# Fitting a minibinder to a PepSY domain-containing protein

A single tryptophan sits in one of the helices that border this binding site, near a run of strands bearing leucines, lysines and tyrosines. The target is a PepSY domain-containing protein from Pasteurella atlantica, and the binder is a 73-residue miniprotein.

Target sequence: MEEGDLAGSIKVVEKFSTEKAMLNRIWNLKEVQASNQYVVNKSNGKRKLKLLISKSPSKKENTDYCIKVVEDNGTNYVTHYNFVIYPESGKIMYLDVITGEEIELTDWRKSQDQ

Starting binder: QRFVSERRIRQIRDLVRRENAEYRRRLEAGEIVTERVFDPDANGNIVWVTFPRALTDEQIENNVRLPVEFLRQ

Computed backbone of the complex, before any changes:
């Protein structure tokens, strides 16, 4: 079977190892891990979080990734967090999708620890 | 402990509704909408997932209510 014979099916994109490293950095954020543990426990292991790549760099327009942390509840994806990663610097920002504001990760964490 | 104001909840709901309306319009125009999804349990692979239908009103409310409920824990 040639790879072209799988058109229309799920295609695995494995060649972007730097991309995976950045995705794993988001996955390993303590807030993401805590949220995943909560969802897994509440669902008795039936549901979990995943990452959705909603924006990625392109040659002409984008210089950053936009990553949604989502819960797959069997019918749709529910967004828990939005993050931006700048691949050149490796910087991770929290994205407030209501205001469009990118907030430094440390500042976002402080705002949660009232 | 984190707090989410009623104004913030209303803003999130409005955003989800607007995004869903745009998504429904894309689907009605015949667009096939796919996104790349990273599942750490799938050996760290990135896969394309097709989203073939817009959210129902119940699903929109879940998109707003479930994250708010977690933050209040």
């Amino acid at each position: 079977m040639e790879e072209g014979d799988l058109a229309g099916s799920i295609k695995v994109v494995e060649k972007f190892s730097t991309e995976k490293a950045m995705l794993n950095r988001i996955w390993n954020l303590k807030e993401v891990q805590a949220s995943n543990q909560y969802v897994v426990n509440k669902s008795n292991g039936k549901r979990k979080l995943k990452l959705l790549i909603s924006k990625s760099p392109s040659k002409k327009e984008n210089t950053d990734y936009c990553i949604k942390v989502v819960e797959d509840n069997g019918t749709n994806y529910v967004t828990h967090y939005n993050f931006v990663i700048y691949p050149e610097s490796g910087k991770i920002m929290y994205l407030d999708v209501i205001t469009g504001e990118e907030i430094e990760l440390t500042d976002w964490r402080k705002s949660q620890d009232q | 402990q984190r707090f989410v104001s009623e104004r913030r909840i209303r803003q999130i709901r409005d955003l989800v509704r607007r995004e869903n309306a745009e998504y429904r319009r894309r689907l009605e125009a015949g667009e096939i909408v796919t996104e790349r999804v990273f599942d750490p349990d799938a050996n760290g692979n990135i896969v394309w997932v097709t989203f073939p239908r817009a959210l129902t009103d119940e699903q929109i409310e879940n998109n707003v209510r479930l994250p708010v409920e977690f933050l209040r824990q």

Every structure and outcome here is computed by a model, not measured. Each round tests replacements in the incumbent, the best design so far. Replaced residues are always the binder's, and the partners they touch are the target's.

## 1. p.Asn63Asp

Asn63, in the binder's second helix, rests against Val78. What would you anticipate from p.Asn63Asp?

A predicted decline. The model cannot place this variant with confidence, so there are no reliable contacts to explain it.

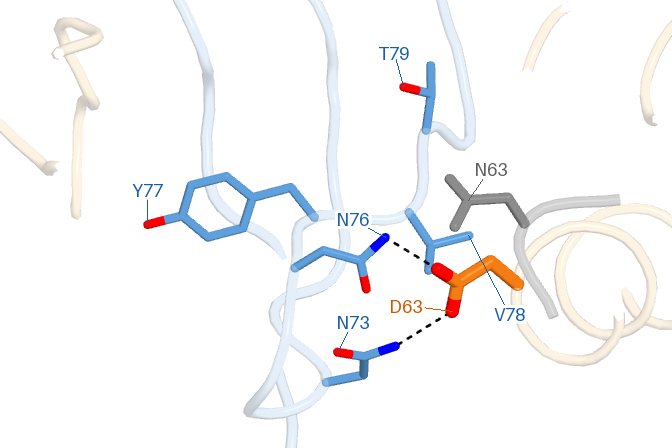
The p.Asn63Asp replacement near Asn76 and Val78, with the old side chain gray, the new one orange and target residues blue. Throughout, dashed lines are the polar contacts of just the one model drawn; a bond that most other predictions lack is treated as absent in the text.

## 2. p.Asn45Asp

Asn45, on the second strand, only grazes Glu14 and Lys20. Is p.Asn45Asp a gain or a loss?

Seemingly a loss, by prediction. Aspartate forms a salt bridge with Lys20, but the binder shifts and its Arg8 stops packing against target Ile98, which may outweigh the new pairing.

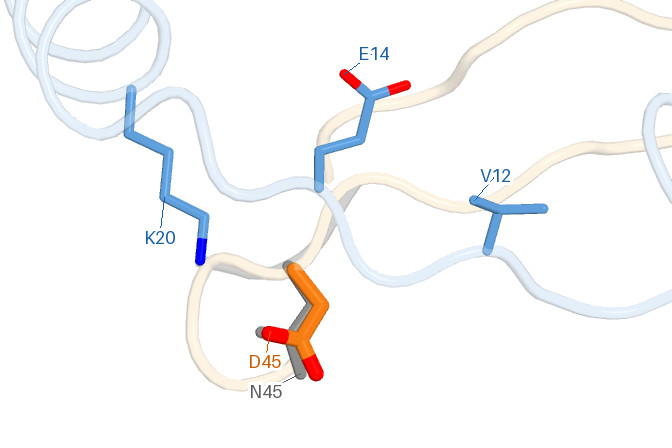
The p.Asn45Asp replacement with target Glu14 and Lys20.

## 3. p.Val37Leu and p.Ile46Val

Val37, on the first strand, leans on Lys50, while Ile46, on the second, meets Glu19, Leu23 and Ile53. Are p.Val37Leu and p.Ile46Val likely to reinforce the interaction?

No, the model expects them to undermine it. Leu37 adds Leu52 and Tyr77, but Val46 keeps only Ile53. The binder also moves, trading first-helix contacts at target Asp96 and Ile98 for Thr79, His80 and Tyr81. Neither replacement can be blamed alone.

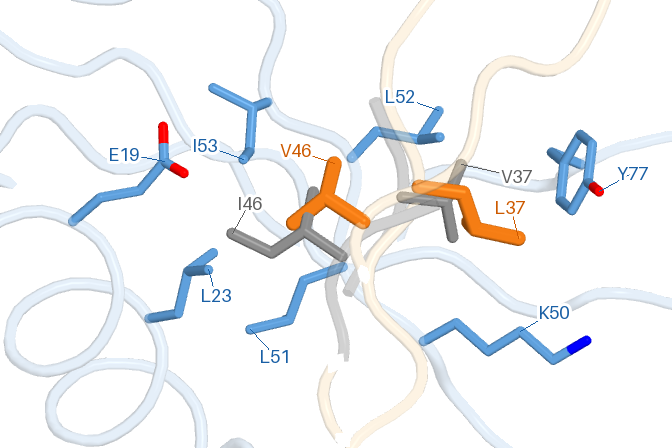
The p.Val37Leu and p.Ile46Val replacements with target Leu23, Lys50, Leu52 and Ile53.

## 4. p.Pro52Phe

Pro52 lies in a loop with no lasting target contact. Does p.Pro52Phe improve binding?

No, it is a predicted regression. The variant's placement is too uncertain to suggest a cause.

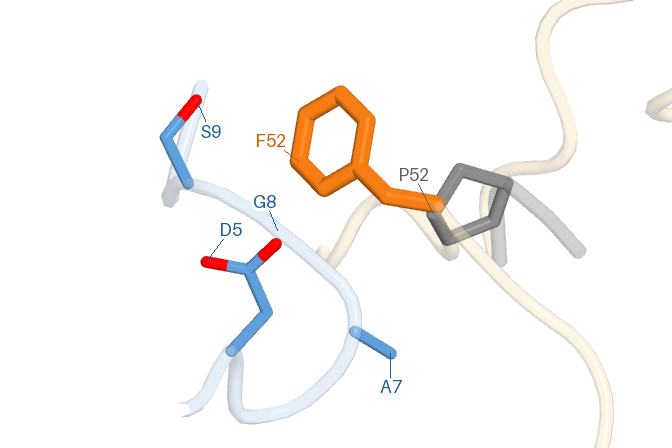
The p.Pro52Phe replacement near target Asp5, Ala7, Gly8 and Ser9.

## 5. p.Phe38Leu and p.Pro67Arg

Phe38, on the first strand, packs against Leu23 and Leu51 and hydrogen-bonds to Leu51 through the backbone. Pro67, in the second helix, touches Val78. Up, down or flat after p.Phe38Leu and p.Pro67Arg?

Far up, in the model, and this variant becomes the incumbent. Both positions keep their partners, but the binder settles differently: its Leu66 reaches target Asn73 and its Phe70 reaches His80 and Tyr81, while its Ile12 and Ile46 each lose some packing. Removing proline may regularize the helix, and leucine may nestle better among the target's leucines, but their contributions cannot be separated.

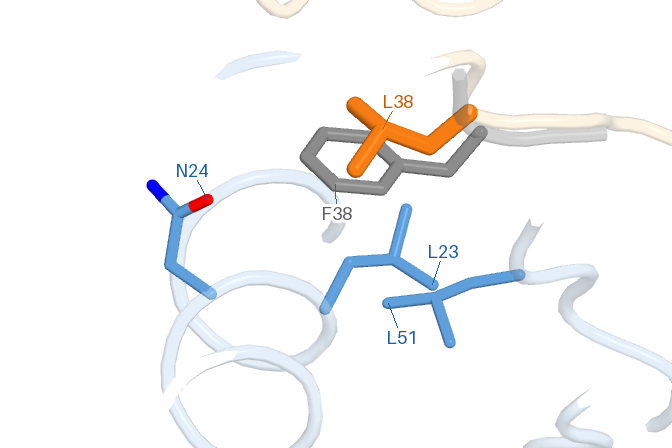
The p.Phe38Leu replacement with target Leu23, Asn24 and Leu51.

## 6. p.Pro52Phe

In the new incumbent, Pro52 still has no steady partner. What would you expect from p.Pro52Phe here?

Essentially no predicted change. Phenylalanine finds no lasting contact either, so its ring apparently has nothing to add.

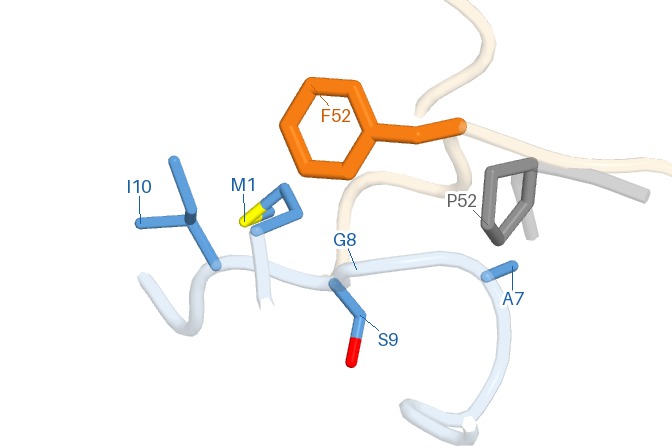
The p.Pro52Phe replacement near target Met1, Ala7 and Ile10.

## 7. p.Arg36Tyr and p.Asn43Gln

Arg36, on the first strand, lies near the like-charged Lys15, forms a salt bridge with Glu19, and holds Ile53 by packing and backbone hydrogen bonding. Asn43, in a loop, brushes Lys20. Do p.Arg36Tyr and p.Asn43Gln bring a gain or a loss?

The prediction points to a loss. Tyr36 keeps Ile53 and adds Phe16, while Gln43 has no steady partner. Giving up the Glu19 bridge is a plausible cost, though the pairing leaves that unproven.

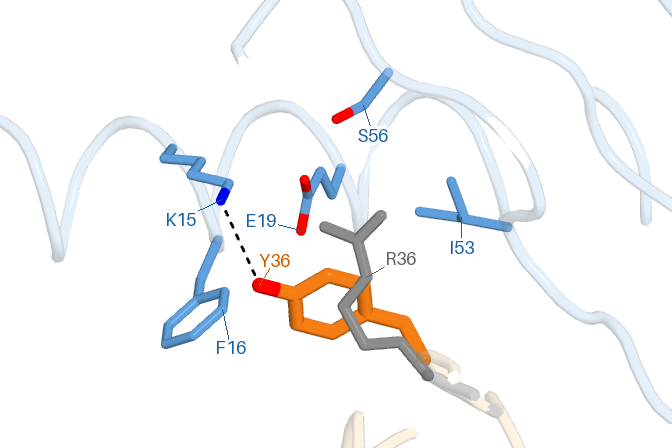
The p.Arg36Tyr replacement with target Lys15, Phe16, Glu19 and Ile53.

## 8. p.Gln73Glu

Gln73, the binder's last residue, rests on Tyr38. Is p.Gln73Glu likely to strengthen the interaction?

No, it is predicted to weaken it. Glutamate packs against the same tyrosine, so the contacts offer no explanation, though an unpaired charge may suit that ring less well.

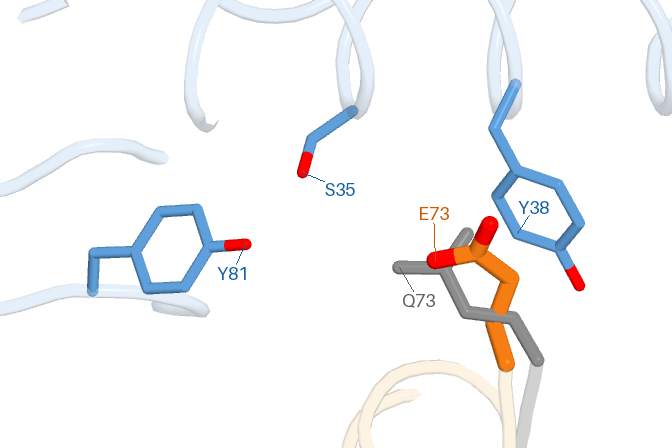
The p.Gln73Glu replacement with target Ser35, Tyr38 and Tyr81.

## 9. p.Asn45Asp

Asn45 now makes no consistent target contact. Is p.Asn45Asp an improvement?

No, modelled binding is neither better nor worse. The salt bridge to Lys20 appears again, and target Leu52 passes from binder Glu35 to Val37. The bridge may barely repay the cost of taking water away from its charges.

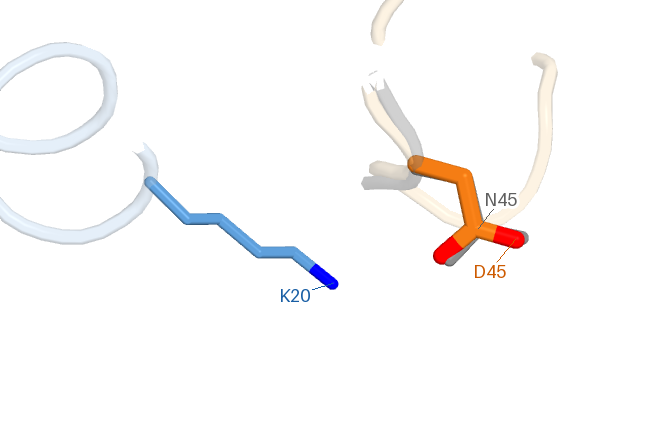
The p.Asn45Asp replacement with target Lys20.

## 10. p.Asn63Gln

Asn63 now hydrogen-bonds to Asn76 as well as touching Val78. Does p.Asn63Gln send binding up, down or nowhere?

Down, by prediction. Glutamine keeps Val78 but bonds to the backbone of Tyr77 instead of Asn76. The longer side chain may fit less comfortably, despite added packing from binder Val37 and Arg67.

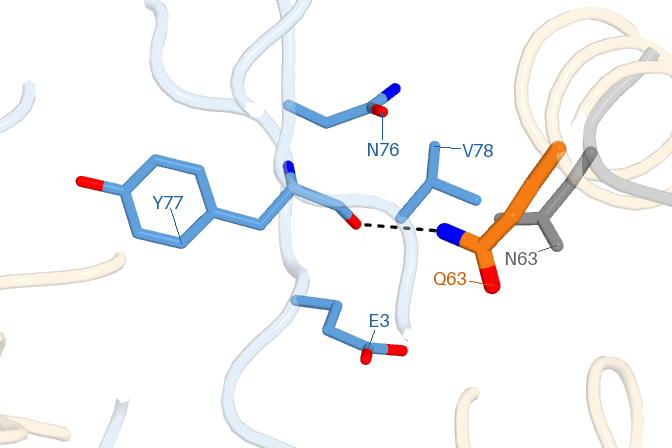
The p.Asn63Gln replacement with target Asn76, Tyr77 and Val78.

## 11. p.Val37Leu

Val37 lies against Lys50 and Tyr77. What would you anticipate from p.Val37Leu alone?

Essentially no change in predicted binding. Leucine adds Leu52, as does binder Phe51, but binder Glu35 lets go of it and Asn63 loses its bond to target Asn76. These shifts may cancel.

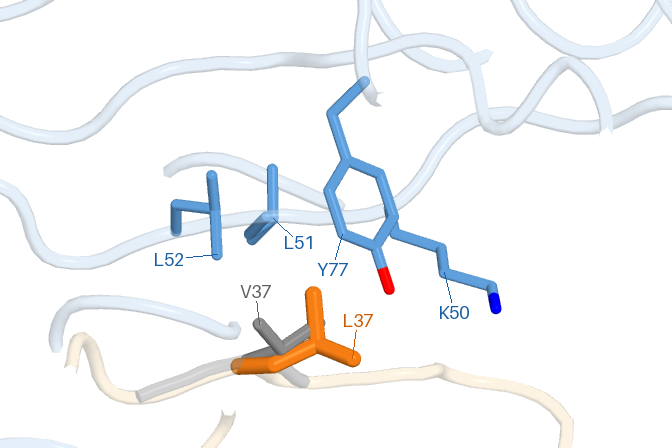
The p.Val37Leu replacement with target Lys50, Leu52 and Tyr77.

## 12. p.Trp48Gly and p.Gln59Val

Trp48, on the second strand, packs against Phe16, and Gln59, in the second helix, skims Thr75 and Asn76. Would you call p.Trp48Gly with p.Gln59Val a gain or a loss?

A large predicted loss. Val59 packs on Thr75 and some contacts form elsewhere, but Gly48 has no steady partner. Glycine removes an aromatic surface and favors strands poorly, making it the likelier culprit, though it is not tested alone.

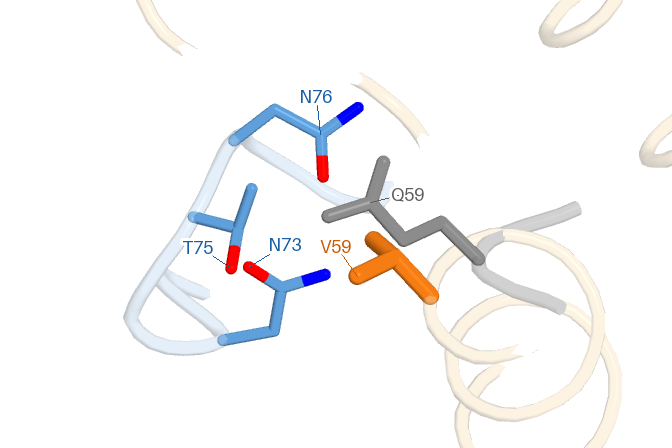
The p.Gln59Val replacement with target Asn73, Thr75 and Asn76.

## 13. p.Glu69Asp

Glu69, in the second helix, forms a salt bridge with Lys42. Is p.Glu69Asp likely to reinforce binding?

No, the model leaves it about as it is. The shorter aspartate only grazes Tyr38 and Lys42, and binder Arg8 slips off target Ile98. Neither lost contact seems essential.

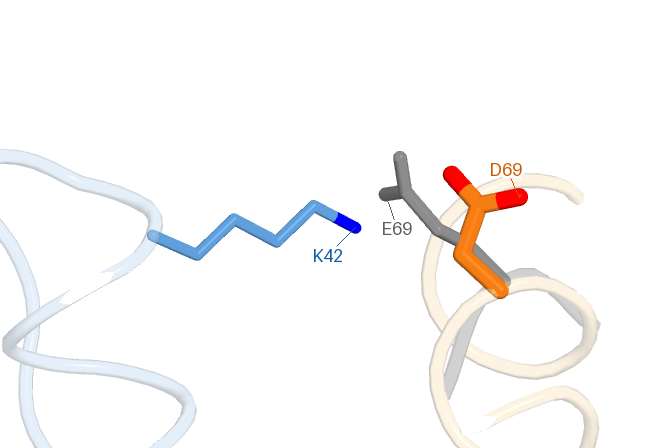
The p.Glu69Asp replacement with target Lys42.

## 14. p.Val37Ile and p.Ile46Val

Val37 touches Lys50 and Tyr77, and Ile46 now touches Lys20 and Leu23. Do p.Val37Ile and p.Ile46Val improve binding?

No, it is predicted to be about the same. Ile37 adds Leu52, while Val46 only just reaches Leu23, and binder Arg2 and Asn63 lose their hydrogen bonds to the target. Extra packing at one position may offset these losses.

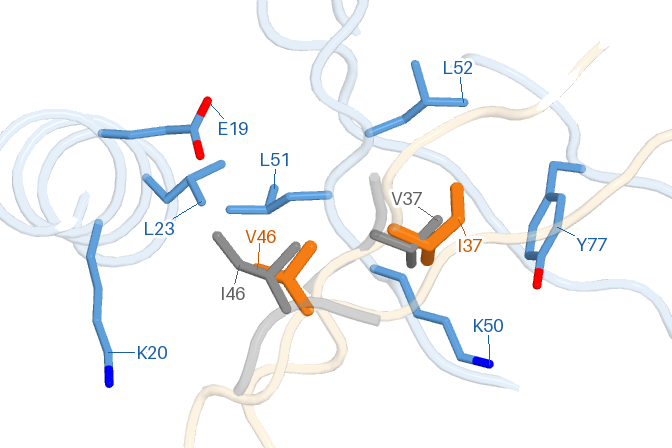
The p.Val37Ile and p.Ile46Val replacements with target Leu23, Lys50, Leu52 and Tyr77.

## 15. p.Asn63Asp

Asn63 bonds to Asn76 and packs against Val78. Up, down or flat after p.Asn63Asp in this incumbent?

Up, says the model, and the replacement is carried forward. Aspartate keeps both contacts, while binder Arg67 gains target Thr79 and Arg8 leaves Ile98. A charged acceptor may make a better hydrogen bond at the same reach. The same replacement fares worse in round 1, so any benefit seems to depend on the changes from round 5.

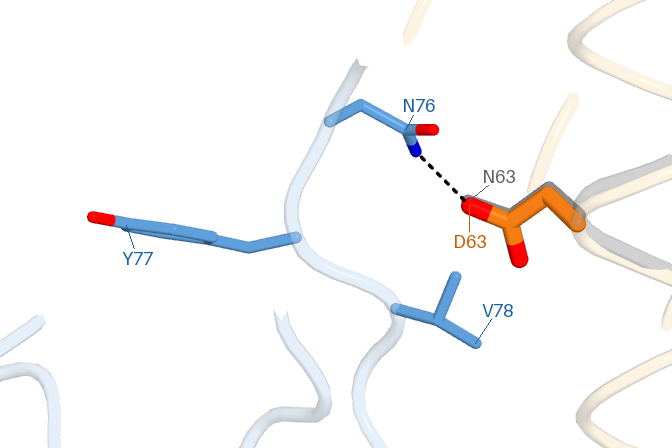
The p.Asn63Asp replacement with target Asn76, Tyr77 and Val78.

## 16. p.Arg36Ala and p.Asp63Glu

Arg36 pairs with Glu19, holds Ile53 and now hydrogen-bonds to Ser56, while Asp63 engages Asn76 and Val78. What would you expect from p.Arg36Ala with p.Asp63Glu?

A steep predicted decline. Glu63 keeps both partners, but Ala36 retains only backbone bonding to Ile53, and gains elsewhere do not compensate. This echoes round 7 in pointing to the arginine, although a longer side chain at position 63 may also cost something.

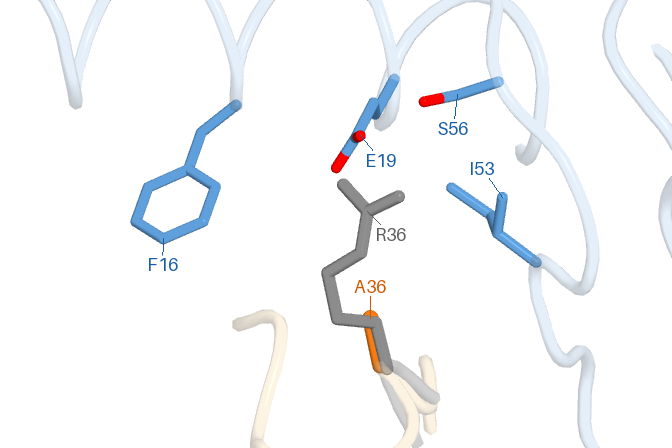
The p.Arg36Ala replacement with target Glu19, Ile53 and Ser56.

## 17. p.Val37Ala and p.Arg67Leu

Val37 packs against Lys50, and Arg67 lies across Val78 and Thr79. Are p.Val37Ala and p.Arg67Leu a gain or a loss?

A heavy loss, by prediction. Ala37 merely brushes Leu51 and Leu52, and Leu67 keeps only Val78. Binder Glu35 and Leu66 also lose packing, though Gln59 and Asp63 gain contacts. Thinner coverage of both target strands may be responsible.

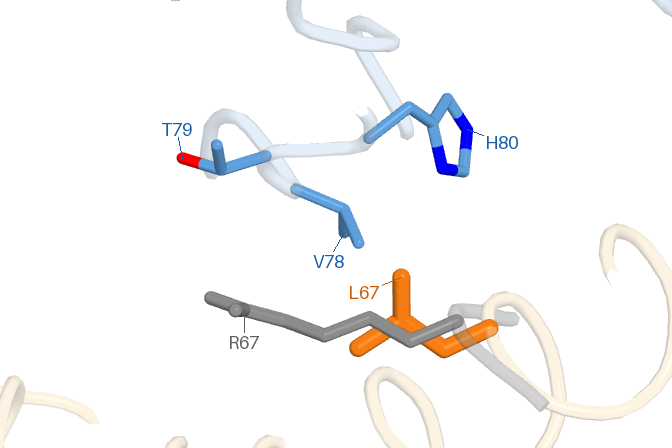
The p.Arg67Leu replacement with target Val78, Thr79 and His80.

## 18. p.Pro40Glu and p.Phe70Leu

Pro40, in a loop, rests on Trp27. Phe70, in the second helix, nestles among Ser35, Tyr38, Val39, His80 and Tyr81. Are p.Pro40Glu and p.Phe70Leu likely to reinforce the interaction?

No, they are predicted to undermine it. Glu40 leaves the tryptophan and hardly reaches Lys48, and Leu70 loses Val39. Binder Asp39 also loses its bridges to target Lys48 and Lys50, suggesting that proline's ring both covers the tryptophan and positions the loop. Either replacement could contribute.

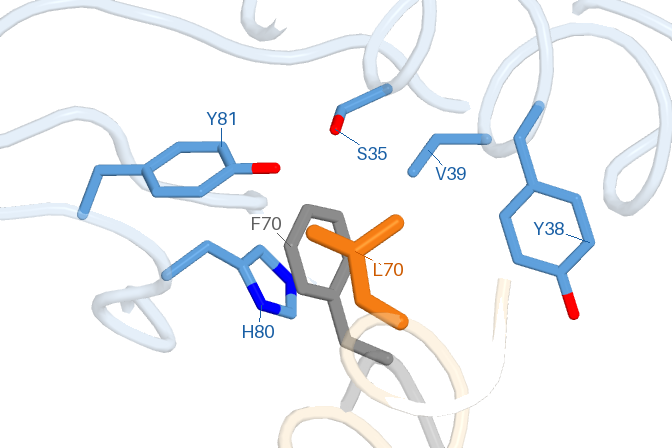
The p.Phe70Leu replacement with target Ser35, Tyr38, Val39, His80 and Tyr81.

## 19. p.Leu55Phe and p.Phe70Leu

Leu55, in a loop, touches Asn76, and Phe70 occupies its largely aromatic pocket. Do p.Leu55Phe and p.Phe70Leu improve binding?

No, they bring a large predicted regression. Phe55 still meets Asn76, but Leu70 keeps only His80. Binder Asp63 loses its bond to target Asn76, and Leu66 leaves Asn73. Leucine may underfill the pocket while the bulkier Phe55 nudges the helix away.

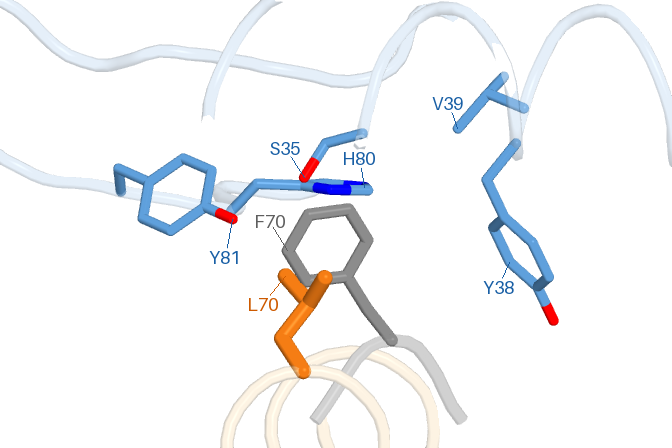
The p.Phe70Leu replacement with target Tyr38, His80 and Tyr81.

## What this target wants

The best design carries p.Phe38Leu, p.Asn63Asp and p.Pro67Arg. Its interface is modelled with confidence, and its predicted binding is far better than that of the start.

Final binder: QRFVSERRIRQIRDLVRRENAEYRRRLEAGEIVTERVLDPDANGNIVWVTFPRALTDEQIENDVRLRVEFLRQ

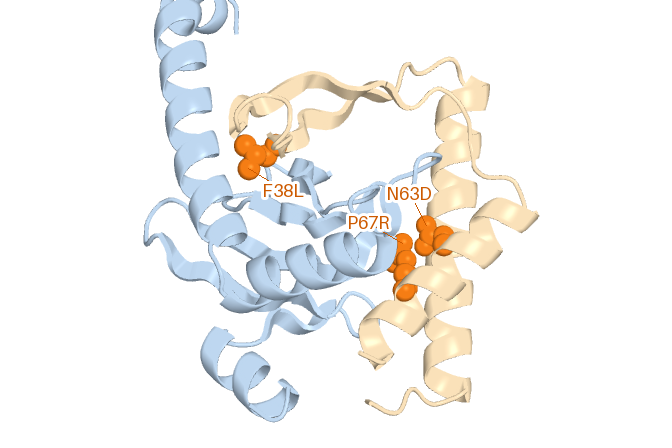
The final complex, with the target pale blue, the binder pale orange and the side chains that differ from the start as orange spheres.

The predictions favor a binder strand paired with the backbone of target Leu51 and Ile53. Along it, they favor Arg36 facing target Glu19, a branched hydrophobic residue at 37, and Leu38 against target Leu23 and Leu51. In the following loop, binder Pro40 covers target Trp27, with Asp39 and Asp41 answering the nearby lysines.

On the binder's second helix, they favor a short hydrogen-bond acceptor at 63 for target Asn76, with aspartate best once Leu38 and Arg67 are present. That arginine spans target Val78 and Thr79, and binder Phe70 fills the pocket between target Tyr38, His80 and Tyr81.

The predictions discourage glutamine at binder position 63 and glutamate at 73. They also discourage stripping Arg36, Val37, Pro40 or Trp48 of their contacts, or shrinking Arg67 or Phe70, though that evidence comes from paired replacements. Extra bulk at 37 or 52 and a salt bridge from 45 bring no predicted benefit.